The target is the protein component of ribonuclease P from Carboxydothermus hydrogenoformans, part of the enzyme that trims precursor tRNAs. The site spans helices, strands and loops, mixing basic side chains with aromatic and aliphatic ones.

Target sequence: MNKCRFLSKNEEYRNIYQNGRSIASRYFVVYYLKNEDEKKLPSFGISVSKKIGKAVVRNRLRRRLKEALKRLCFEFLPGYDYVIIPRLSFKNDEFSVILEQLLYIIKLMKRSIDNA

Starting design, a 64-residue helical minibinder: MTKQEKVDALFELMEDFMEYATANPELYTEEERKSVQTSIVAAAGAVSPEFQDAHIKEMREDDQ

Folding the sequences together gives this model.
């Protein structure tokens, strides 16, 4: 079954930070980097700052973000690798709020890519 | 400051910049934001590739 991948290596994150572009909303920053295969399903990394909270809070947010990204995989553009970063203002990890705010930043990102 | 503290501070600076740039979208183009991000990431690696990797790993992994 076709499904999105999640990044597992520091090198993948570092490459996206160094070479990718970024877009931000009130609650998220998304780094995105075009990969060599424009038809490849999206790949996602998740990065949560220690300033967000204690480990239990960060791990819960990572798990909820991972689930949300799986559900929204096909809303993202294929052929890109992404790192998703919740901003410090994002204290509410309710799943419906995560979905809504991810959809919003996806729209912003697509507009930014179209205007480039 | 230790090298780990310097690397952590550079990533905190990047976060603070992105918060500021998001709040003031008229002040920075996308190219300017990328230039700042690229420079800070490069600076963290120049301080220590080891501690840059440790910072990235800590932020991406679940704590058990």

All structures and binding outcomes here are computed, not measured. Substitutions always refer to the binder.

## Variant 1: M59V+R60M

Grafting M59V+R60M onto the starting design greatly loosens its predicted grip. In binder helix 3, M59 pairs backbones with target V48, while R60 hydrogen-bonds to target S8 and N10. The variant has no reliable pose, and the two effects cannot be separated.

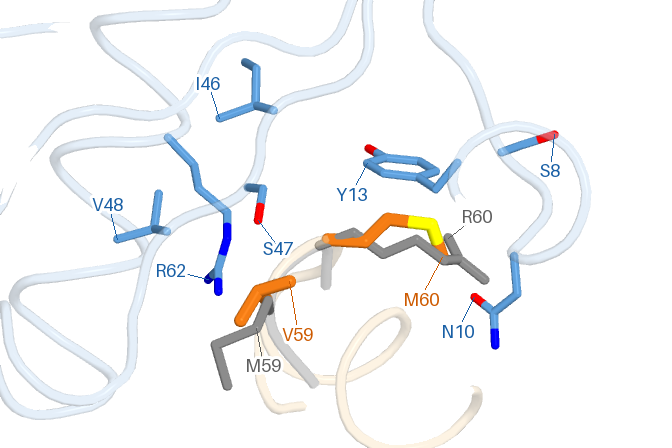
M59V+R60M near target S8, N10, Y13 and V48, with old side chains gray, new ones orange and target residues blue. Dashes in these pictures mark polar contacts in a single prediction; only those that persist from model to model count as bonds in the text.

## Variant 2: E19D+M59Y

E19D+M59Y shows a large loss in predicted affinity against the start, with no trustworthy placement. Binder E19, in helix 1, originally salt-bridges target R87. Aspartate may fall short of that partner, or tyrosine may fit poorly where the flexible methionine lay.

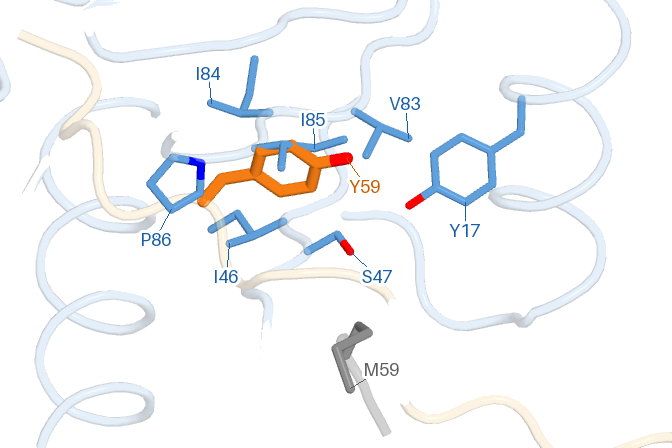
M59Y laid onto the earlier design's pose, near target Y17, I46, S47 and I85.

## Variant 3: T38A+A42S

T38A+A42S strengthens predicted binding. In binder helix 2, T38 hydrogen-bonds to the backbone of target Q18, and A42 has no lasting contact. Afterwards, both S42 and the backbone of A38 bond to that glutamine. The added polar contact may explain the gain, though neither substitution is tested alone. Both carry forward.

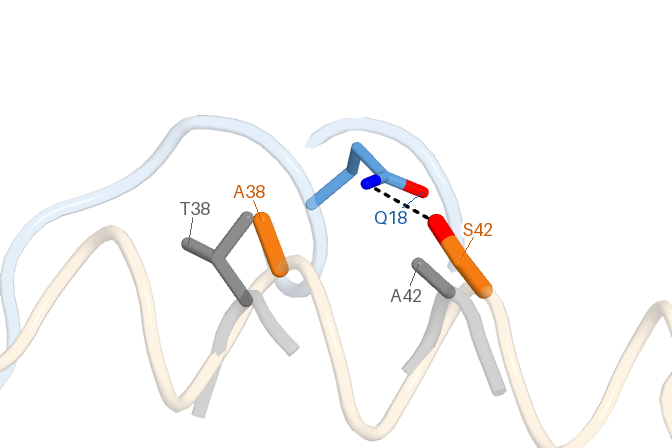
T38A+A42S beside target Q18.

## Variant 4: E15V+M59N

Adding E15V+M59N to the best design so far sharply loosens its modelled grip. Binder E15 only grazes target I85, whereas M59 lies along target S47 through K50. A short, polar asparagine plausibly forfeits that packing, but no dependable pose confirms it.

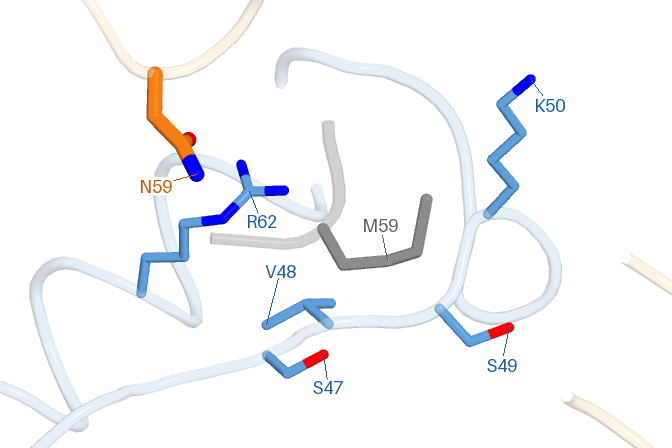
M59N laid onto the earlier design's pose, near target S47 through K50 and R62.

## Variant 5: M59A+R60L

M59A+R60L brings a large loss in computed affinity and leaves the pose uncertain. Alanine removes most of the side chain resting on the target's V48 loop, and leucine cannot supply arginine's hydrogen bonds to target S8 and N10. Either loss could matter.

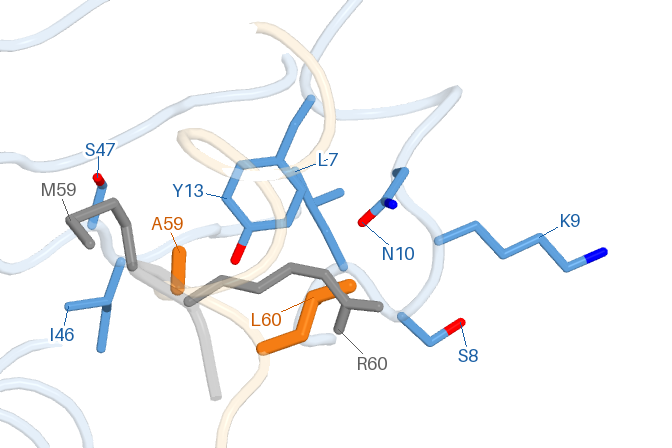
M59A+R60L near target S8, N10, Y13 and S47.

## Variant 6: E15T+I56R

E15T+I56R greatly weakens predicted binding, and no clear pose emerges. Binder E15 makes little contact, but I56, in helix 3, nestles among target N10, Y13, R14 and Y17. Arginine would put a positive charge beside target R14, a likely mismatch.

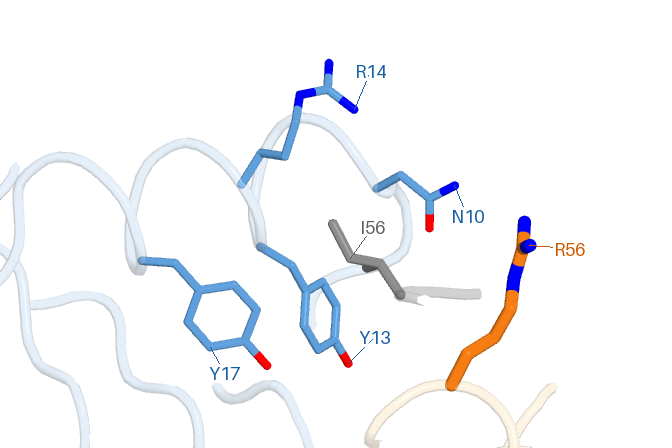
I56R laid onto the earlier design's pose, among target N10, Y13, R14 and Y17.

## Variant 7: M14V

Grafting M14V onto the best design so far loosens its predicted grip. Binder M14 reaches from helix 1 to target Y17, while valine keeps no stable contact, probably because it is too short. Binder Q37 also loses its bonds to the target backbone, and V41 leaves target Y17. New polar contacts along helix 1 apparently do not compensate.

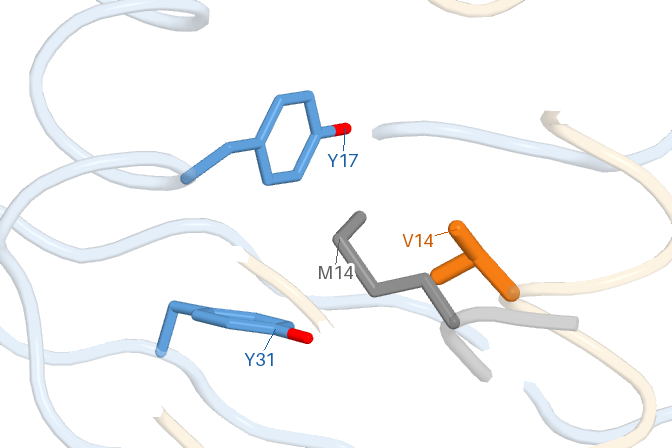
M14V beside target Y17 and Y31.

## Variant 8: E19D+I56L

E19D+I56L gives a large drop in modelled affinity, without a credible pose. Shortening binder E19 may break its bridge to target R87, and leucine's different branching may not suit the surface around target Y13 and Y17. Both substitutions are conservative, yet the pair is poorly tolerated.

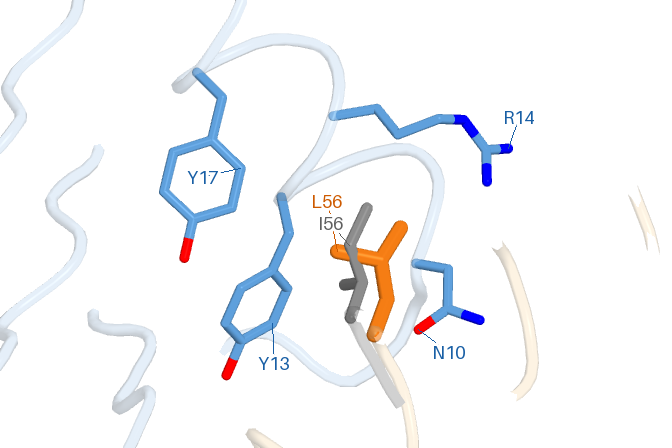
I56L among target N10, Y13, R14 and Y17.

## Variant 9: E12P

E12P severely weakens computed binding, leaving the placement unresolved. Binder E12 salt-bridges target K51. Proline removes the charge and lacks a backbone hydrogen-bond donor, so it may also distort helix 1.

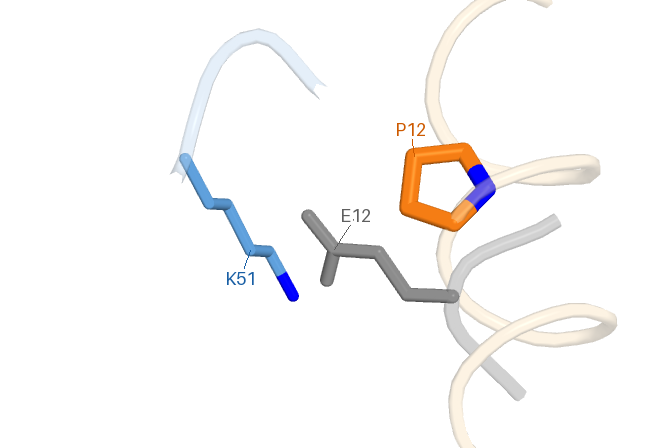
E12P beside target K51.

## Variant 10: M14L+E15V

Adding M14L+E15V leaves the predicted grip about unchanged. Binder position 14 shifts its packing from target Y17 to Y31, and position 15 trades a faint contact with target I85 for one with V29. The substitutions could be neutral or could cancel. The pair is not kept.

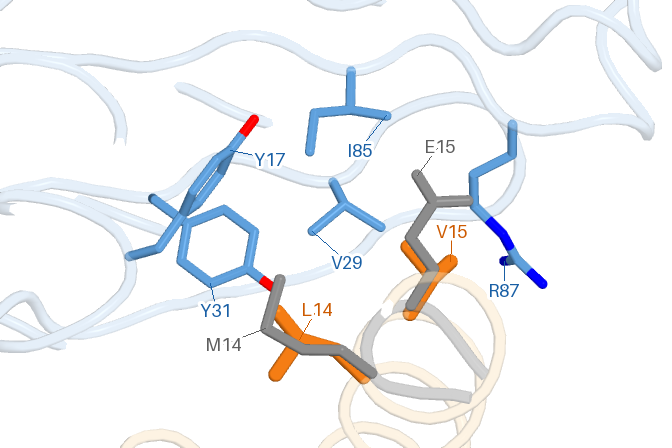
M14L+E15V near target Y17, V29, Y31 and I85.

## Variant 11: D16E+F51A

D16E+F51A yields a gain in predicted affinity. Neither position, in helices 1 and 3 respectively, touches the target consistently before or after. Binder M18 gains packing against target V29, but the contacts do not explain how the substitutions help. Both carry forward.

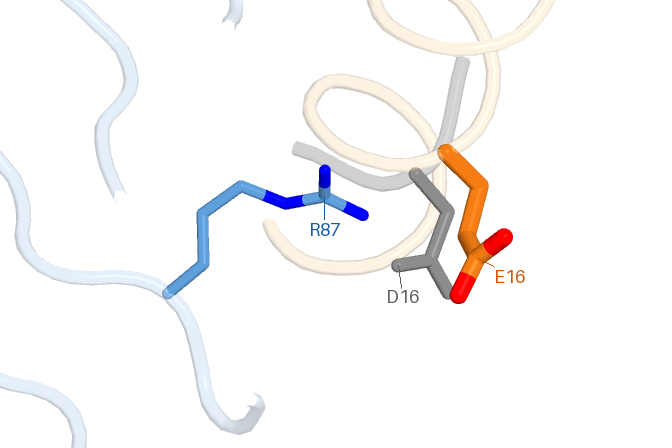
D16E with target R87.

## Variant 12: E15V

E15V strengthens modelled binding. The glutamate has no stable partner here, while valine brushes target V29, Y31 and I85, although binder M18 loses its packing on target V29. A nonpolar side chain probably suits these hydrophobic strand residues better. M14L may have masked this benefit in variant 10, though the background also differs. E15V is kept.

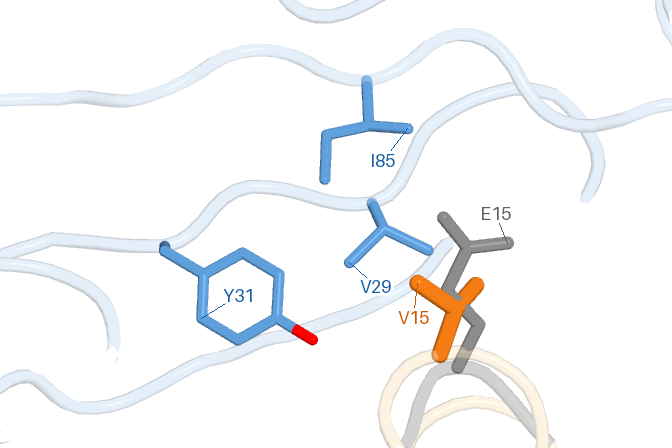
E15V facing target V29, Y31 and I85.

## Variant 13: D53E+D62T

Grafting D53E+D62T onto the best design so far greatly loosens its computed grip. Binder D53, in helix 3, bonds through its backbone to target N10, and D62, in the tail, rests against target N59. Threonine removes a charge near a basic helix, but without a firm pose the cause stays open.

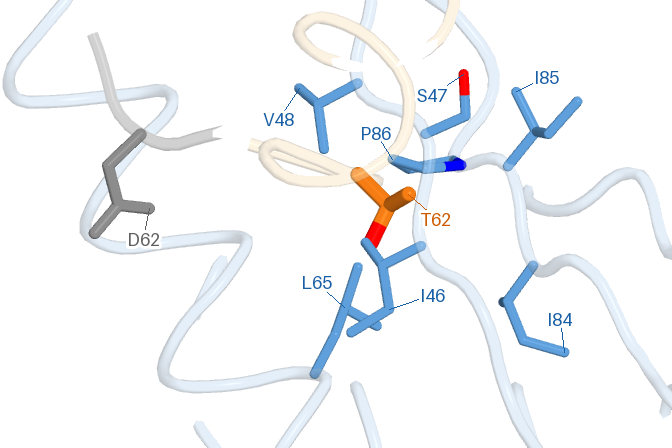
D62T laid onto the earlier design's pose, with target I46, V48, L65 and I85.

## Variant 14: E12L+D53Y

E12L+D53Y shows a large loss in expected affinity and cannot be placed reliably. Leucine cannot keep the salt bridge to target K51, and tyrosine may crowd target N10. Losing two acids could also reduce attraction to this basic protein.

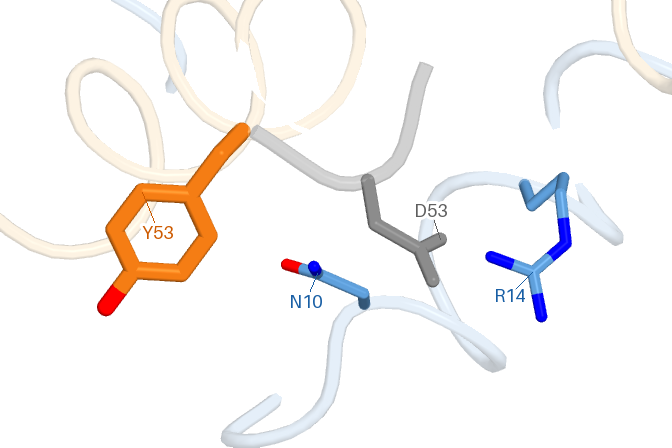
D53Y laid onto the earlier design's pose, beside target N10 and R14.

## Variant 15: K34Q+D53I

K34Q+D53I sharply weakens predicted binding, with no convincing pose. Binder K34, in helix 2, originally bonds to the backbone of target N19. Variants replacing D53, beside target N10, have all fared badly, suggesting that aspartate matters, although each carries a second substitution.

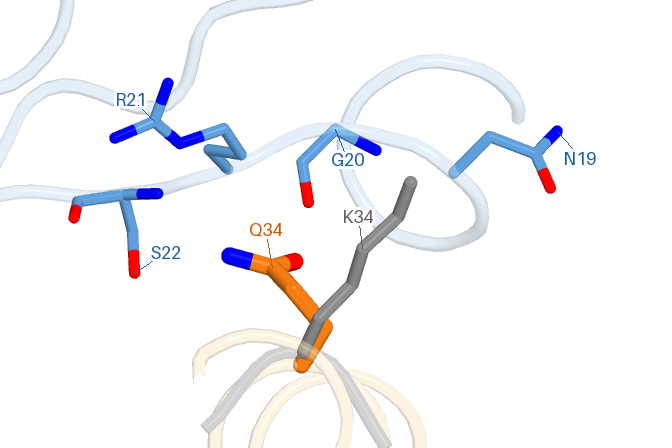
K34Q laid onto the earlier design's pose, near target N19 through S22.

## Variant 16: R60I+D62G

Adding R60I+D62G greatly loosens the modelled grip. Isoleucine still lies against target Y13 but loses arginine's hydrogen bonds to target S8 and N10, while glycine only skims target N59 and R62. Binder S42 and K57 also lose hydrogen bonds. New salt bridges from helix 1 to target K50 and K51 seem a poor exchange for this network.

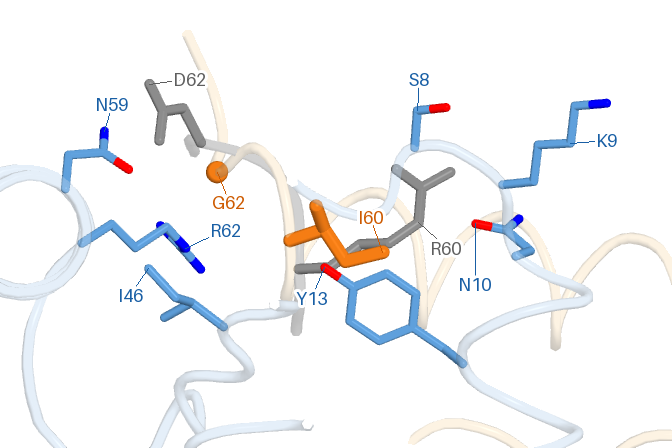
R60I+D62G near target S8, N10, Y13, N59 and R62.

## Variant 17: V15L+M18T

V15L+M18T brings a gain in computed affinity. The longer leucine settles against target V29, Y31 and I85, which valine only brushed. Also in helix 1, threonine hydrogen-bonds to target S22 and Y31, where methionine offered only packing. Binder K34 moves from target N19 to R21, and binder E12 loses its bridge to target K51. Either substitution could drive the gain, and both are kept.

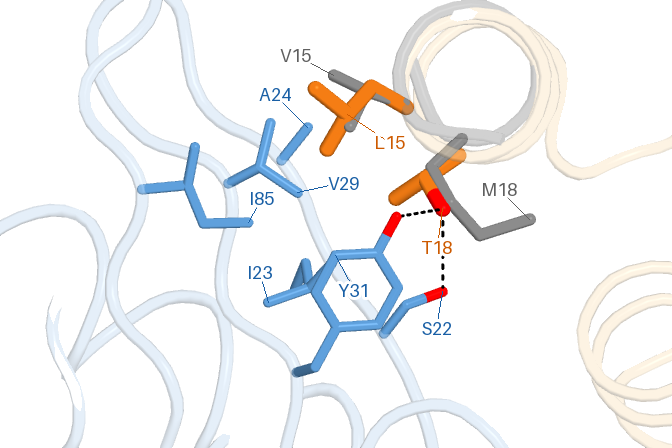
V15L+M18T against target S22, V29, Y31 and I85.

## Variant 18: D62E

D62E leaves predicted binding about unchanged. The tail residue stays against target N59 and switches its salt bridge from target R62 to R63. The neighboring arginines appear to accommodate either acid. D62E is not kept.

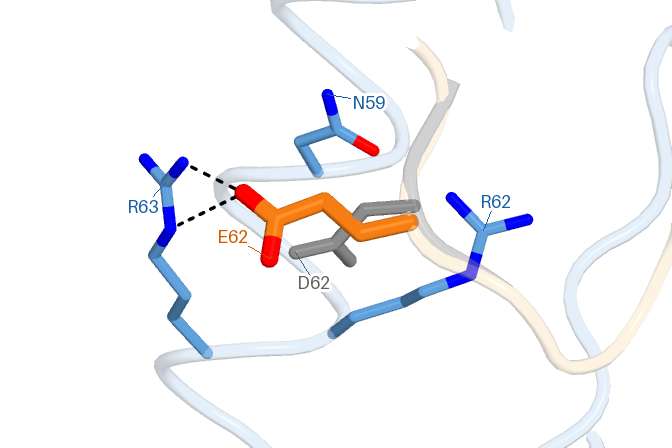
D62E near target N59, R62 and R63.

## What the predictions favor

The best design overall is variant 17, carrying E15L+D16E+M18T+T38A+A42S+F51A relative to the start. It is predicted to bind far better than the start, with a confidently modelled interface.

Final sequence: MTKQEKVDALFELMLEFTEYATANPELYTEEERKSVQASIVSAAGAVSPEAQDAHIKEMREDDQ

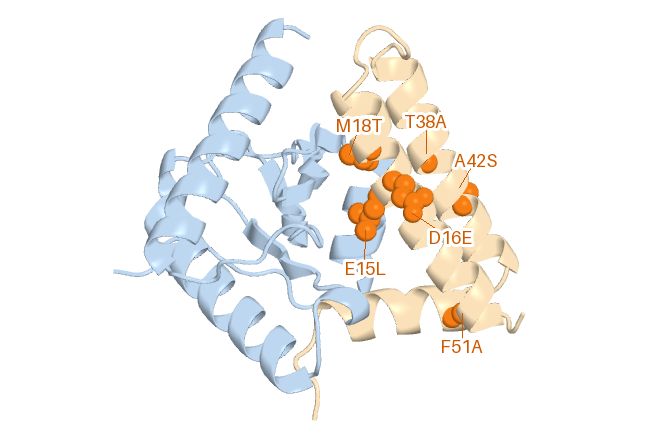
The final complex, with the target pale blue, the binder pale orange and side chains that differ from the start as orange spheres.

On binder helix 1, the predictions favor a hydrophobic residue such as leucine at 15, facing target V29, Y31 and I85, and enough length at 14 to reach the target's tyrosines. The favored design adds a hydroxyl at 18 for target S22 and Y31, and keeps E19 against target R87. On helix 2, Q37 bonds to the target backbone, and the small A38 and S42 engage target Q18.

On helix 3 and the tail, they favor retaining D53, the branched hydrophobic I56, the flexible M59, the hydrogen-bonding R60 and an acid at 62 facing the target's arginines. That evidence comes mostly from paired substitutions, so individual contributions remain uncertain. The predictions argue against proline within helix 1, valine at 14, and changes to the shape or charge of the helix 3 residues at 53, 56, 59 and 60.